Researcher: The target is a DUF309 domain-containing protein from Alphaproteobacteria: MNVPSHASGPLPWPQWAHVPGEPGAVDADYETLGLAKAMVPSAFRGYVPARHPALRYGLALNDRGYFWEAQEVLEAVWAAAPQGGRERILLRACIQIANANLRLRMQRARSAARLFGDALGELRALNSRKAAAAGDGFVETFPVPALVALLQAKLGRPELSKADWIALGATART

The starting minibinder is: SLLEALKREVRRAGPTDAAEAVEVVRRFVLENLEGSEDEDAQDLKDDLLGIVRKFSRYKDPQVIRHLAFILSQ

Modeller: All structures and binding effects discussed here are predicted by computation rather than measured.

Researcher: What do the binder swaps G50A and H66R do? Gly50's backbone hydrogen-bonds to target Tyr30, while His66 has no lasting target contact.

Modeller: The mutant is a far better predicted binder and becomes the running best. The pose shifts, both new side chains meet target Trp68, and Arg66 forms salt bridges with target Glu72 and Glu75. Covering the aromatic ring and pairing the acids probably both help, though their contributions can't be separated.

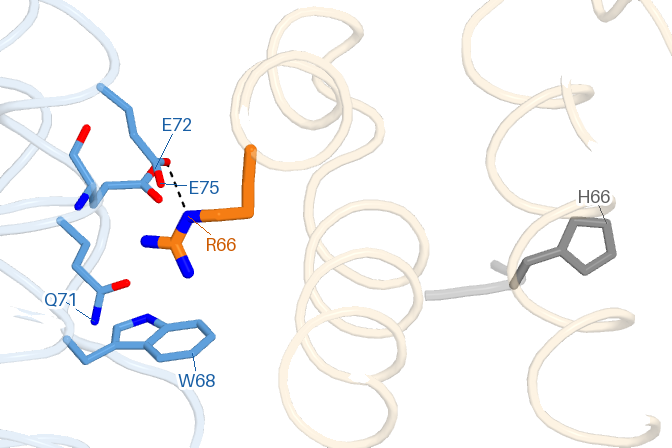
H66R beside target Trp68, Glu72 and Glu75, with the old binder overlaid on the new pose, the old side chain gray, the new orange and target residues blue. Only one of the repeated predictions is pictured each time, with dashes for its possible hydrogen bonds; a bond that most other predictions lack is treated as absent in the text.

Researcher: And D43E with R66Q? Asp43 pairs with target Arg103 and Arg108, and Arg66 with those two glutamates.

Modeller: This ranks far worse than the running best. Glu43 bridges to target Arg114 instead, and Gln66 offers the glutamates only hydrogen bonds. The longer acid may fit poorly between the original arginines, while neutral glutamine gives up charge pairing.

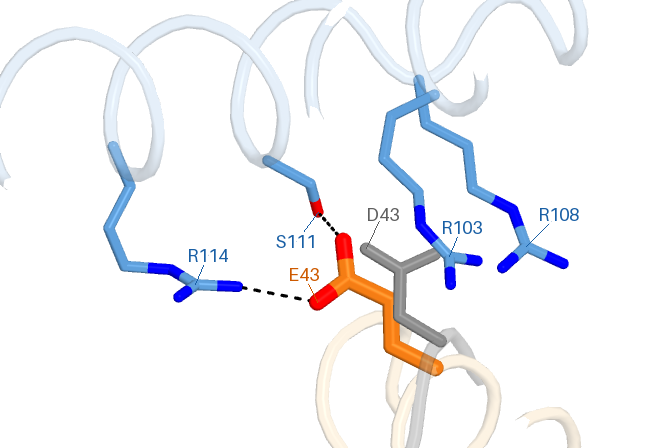
D43E with target Arg103, Arg108, Ser111 and Arg114.

Researcher: What about K54E and R57L? Lys54 touches target Tyr30 and pairs with Glu72, near the target's like-charged Lys37. Arg57 pairs with target Asp27.

Modeller: They are predicted to diminish binding. Glu54 now bridges to Lys37 but sits near Glu72, and Leu57 merely rests against Asp27. The mutant seems to exchange one repulsion for another while sacrificing a salt bridge.

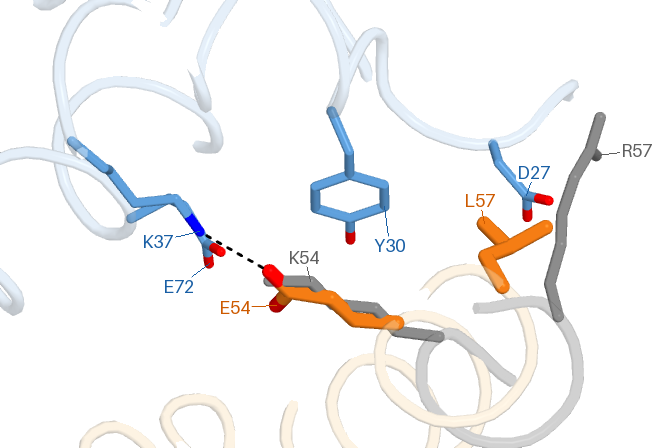
K54E and R57L with target Asp27, Tyr30, Lys37 and Glu72.

Researcher: How do D43M and F69Y fare? Besides its salt bridges, Asp43 hydrogen-bonds to target Ser111. Phe69 lies against target Glu75, Trp78, Arg92 and Ile95.

Modeller: They make a much poorer predicted binder, with no reliable placement on the target. Methionine cannot pair with arginines, and tyrosine's hydroxyl may not suit that partly hydrophobic patch.

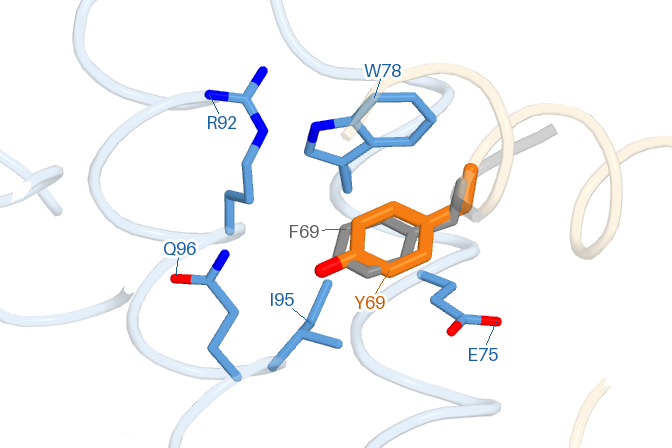
F69Y with target Glu75, Trp78, Arg92 and Ile95.

Researcher: What of D46Y and Y58M? Asp46 touches target Pro20 and pairs with Arg103 and Arg108, while Tyr58 leans on target Tyr30.

Modeller: These swaps are predicted to destabilize the complex greatly, and the new contacts are uncertain. Losing an acid beside two arginines is a plausible cause.

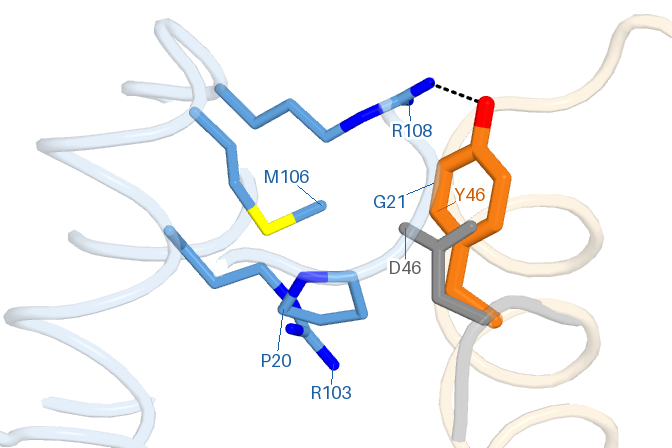
D46Y with target Pro20, Gly21, Arg103 and Arg108.

Researcher: And Y58I with S72W? Tyr58 has that Tyr30 contact, and Ser72 touches target Trp78 and hydrogen-bonds to target Arg92.

Modeller: The mutant ranks far worse, its pose unresolved. Tryptophan may be too bulky for serine's place, and isoleucine may substitute poorly for a flat ring.

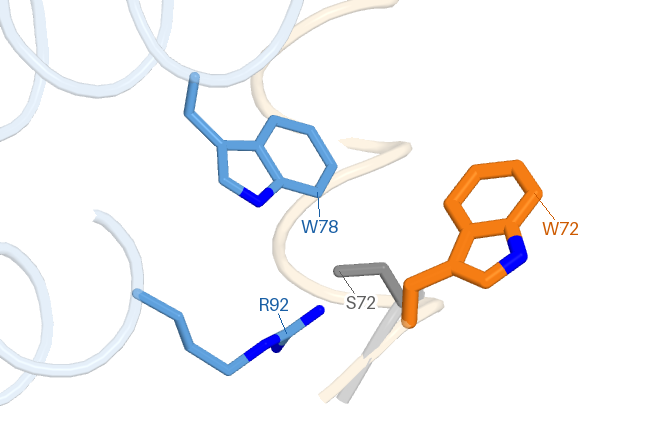
S72W with target Trp78 and Arg92.

Researcher: What happens with L30A and K54A? Binder Leu30 has no steady partner on the target, and Lys54 sits among target Tyr30, Lys37 and Glu72.

Modeller: They are predicted to boost binding, so both join the running best. Ala54 nestles against target Asp27 and Tyr30, and binder Asp47 gains contact with target Trp68, although Arg66 loses its bridge to Glu72. A small neutral residue probably avoids repulsion in this mixed-charge patch, but L30A may also contribute.

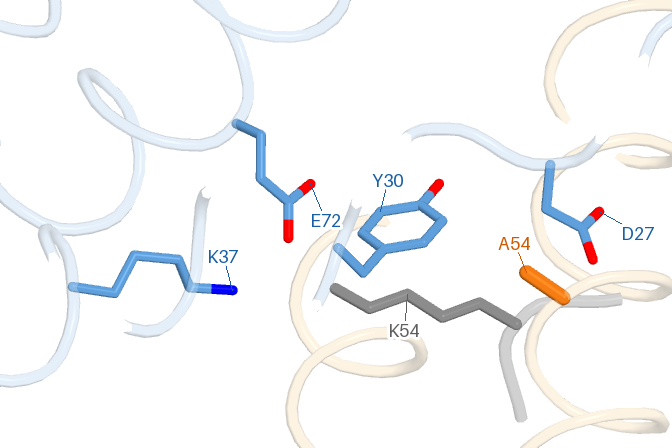
K54A with target Asp27, Tyr30, Lys37 and Glu72.

Researcher: How about R66T and F69K? Arg66 now engages target Trp68, Gln71 and Glu75, and Phe69 covers target Glu75, Trp78 and Ile95.

Modeller: This is a far poorer predicted binder than the new running best, and it lacks a dependable pose. Threonine has neither arginine's reach nor its charge, and lysine probably suits the hydrophobic surface less than phenylalanine does.

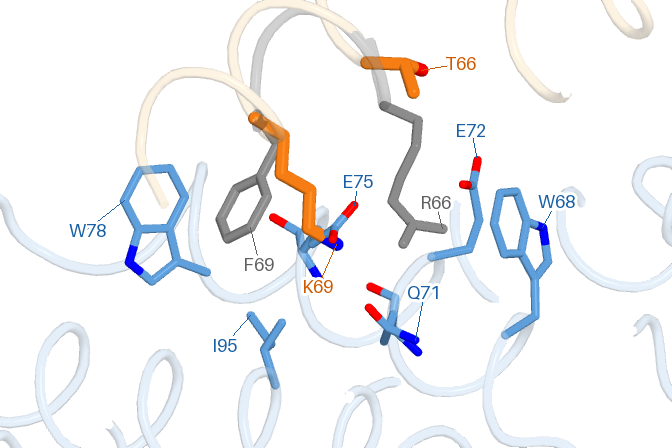
R66T and F69K overlaid on the earlier pose, with target Trp68, Glu75, Trp78 and Ile95.

Researcher: And D46G with Q73Y? Asp46 rests on target Pro20 and Gly21 and pairs with Arg108. Gln73 only grazes target Arg92.

Modeller: Predicted binding is sharply diminished, and the binder's position is unclear. Glycine removes the salt bridge and may loosen the helix, though Tyr73 could share the blame.

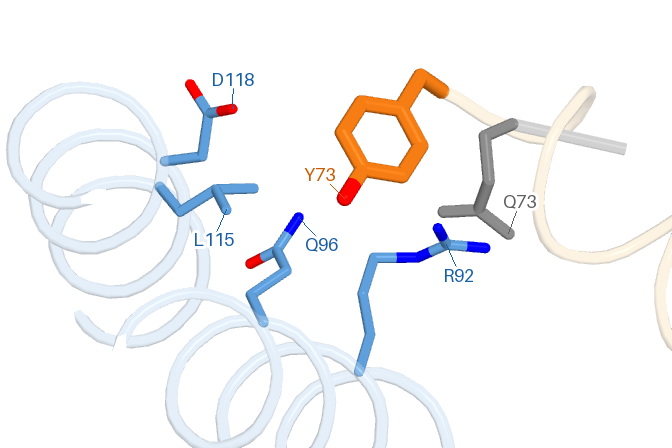
Q73Y with target Arg92, Gln96, Leu115 and Asp118.

Researcher: What do D47E and R53Q do? Asp47 touches target Trp68 and pairs with Arg103. Arg53 pairs with target Asp27 and hydrogen-bonds to the backbone of target Ala25.

Modeller: The pair ranks far worse. Glu47 keeps its salt bridge but leaves Trp68, and Gln53 touches Asp27 without either of arginine's polar links. Either the acid's length or the lost positive charge could matter.

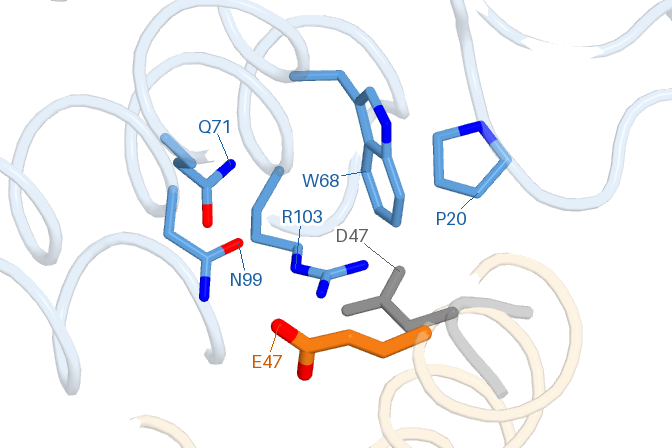
D47E with target Trp68, Gln71 and Arg103.

Researcher: What about D46A and A54P? Asp46 meets target Pro20, Gly21 and Arg108, and Ala54 meets target Asp27 and Tyr30.

Modeller: The complex is predicted to be strongly destabilized, with no trustworthy arrangement. Proline probably distorts the binder's third helix, and alanine cannot form a salt bridge.

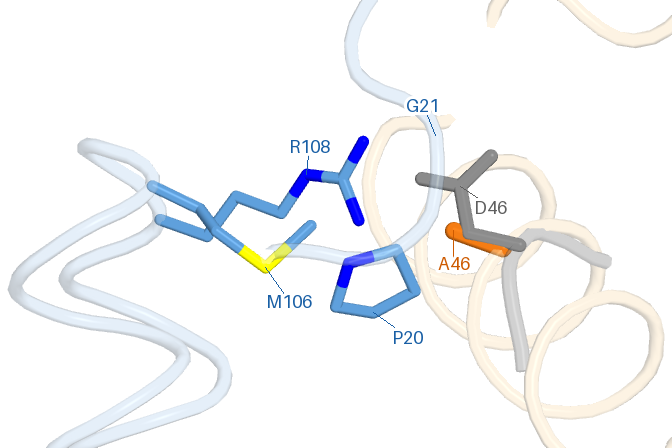
D46A overlaid on the earlier pose, with target Pro20, Gly21 and Arg108.

Researcher: And A54N with R66Q? Ala54 has those same neighbours, while Arg66 lies along target Trp68, hydrogen-bonds to Gln71 and pairs with Glu75.

Modeller: The mutant ranks much worse and can't be placed with confidence. Both mutants containing Gln66 fare badly, which suggests arginine's charge matters, although asparagine may also crowd position 54.

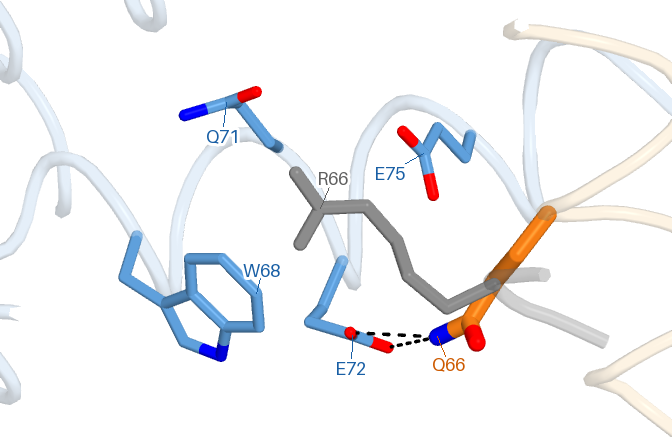
R66Q with target Trp68, Gln71, Glu72 and Glu75.

Researcher: How do D43N and Q62W compare? Asp43 holds target Arg103, Arg108 and Ser111, whereas Gln62 just brushes target Gly34, Lys37 and Glu72.

Modeller: They give a far poorer predicted binder whose contacts are undetermined. Asparagine keeps aspartate's size without its charge, hinting that shape alone is insufficient, but the bulky Trp62 clouds that reading.

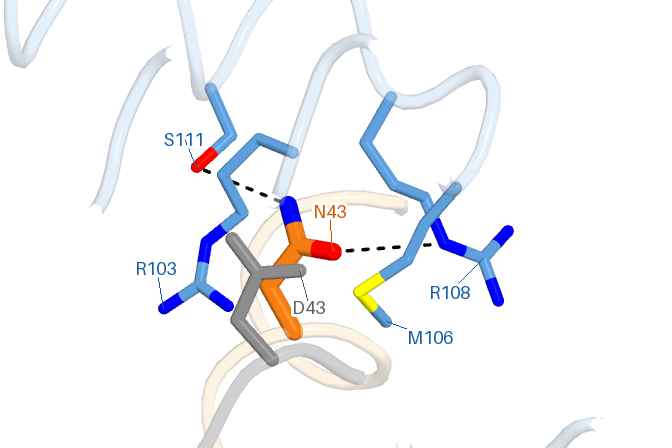
D43N with target Arg103, Arg108 and Ser111.

Researcher: What of E39Q and Y58I? Glu39 lies against target Arg108 and Arg110 and hydrogen-bonds to the backbone of Arg110 and Ser111. Tyr58 now touches target Asp27.

Modeller: Together they are predicted to diminish binding greatly, and no clear pose emerges. An amide probably grips backbone NH groups in this basic region less well than an acid, and losing the Tyr58 ring may add to the cost.

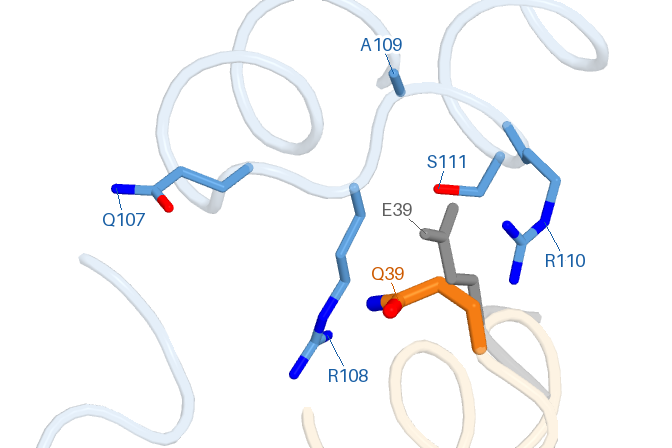
E39Q overlaid on the earlier pose, with target Arg108, Arg110 and Ser111.

Researcher: And E39K with D46T? Glu39 holds that target backbone, and Asp46 pairs with target Arg108.

Modeller: This ranks far worse, again without a settled pose. Removing two acids and adding a lysine likely spoils the match to the target's arginines.

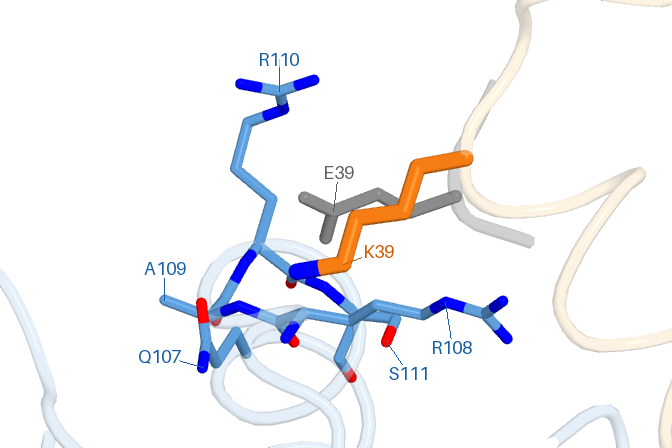
E39K overlaid on the earlier pose, with target Arg108, Arg110 and Ser111.

Researcher: What happens with A21L and V25A? Ala21 and Val25, in the binder's second helix, make no sustained target contact.

Modeller: The mutant is a better predicted binder and becomes the running best. Neither new residue steadily touches the target, though binder Glu39 gains a hydrogen bond to the backbone of target Ala109. Altered internal packing is possible, but the contacts don't readily explain the gain.

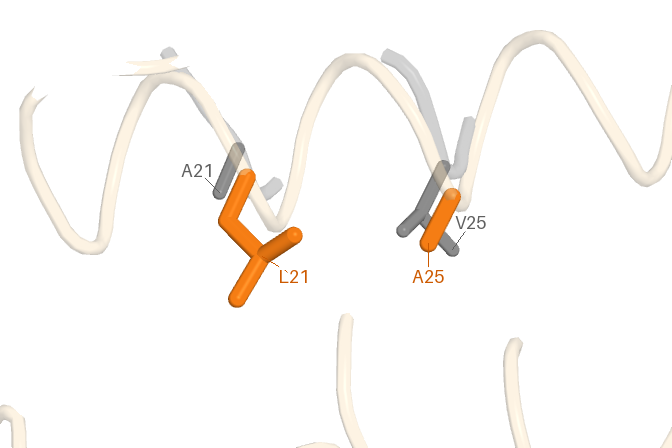
A21L and V25A, with no target residue close enough to draw.

Researcher: Which design is best overall?

Modeller: The one carrying A21L, V25A, L30A, G50A, K54A and H66R, which ranks far better than the start and has a confidently predicted interface: SLLEALKREVRRAGPTDAAELVEVARRFVAENLEGSEDEDAQDLKDDLLAIVRAFSRYKDPQVIRRLAFILSQ

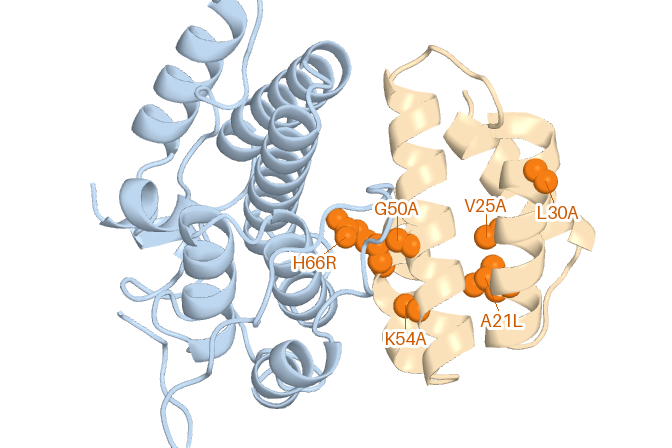
The final complex, with the target pale blue, the binder pale orange and changed side chains as orange spheres.

Researcher: What does this target want from a binder?

Modeller: Every swap comes paired with another, so individual preferences are inferences. The predictions favor an acidic face on the binder's third helix. Glu39 grips the target backbone from Ala109 to Ser111, Asp40 pairs with target Arg114, and the short acids Asp43, Asp46 and Asp47 engage target Arg103 and Arg108.

Further along, they favor nonpolar contact: Ala50 and Ile51 against target Trp68, and small Ala54 with Val63 against target Tyr30. Tyr58 keeps a ring beside target Asp27. On the fourth helix, they favor long, positive Arg66 reaching across target Trp68 to Glu75, and hydrophobic Phe69 against target Trp78 and Ile95.

They argue against neutralizing or reversing the acids at binder positions 39, 43 and 46, lengthening those at 43 and 47, removing the charge at 66, adding polarity at 69, or putting glycine or proline into the third helix.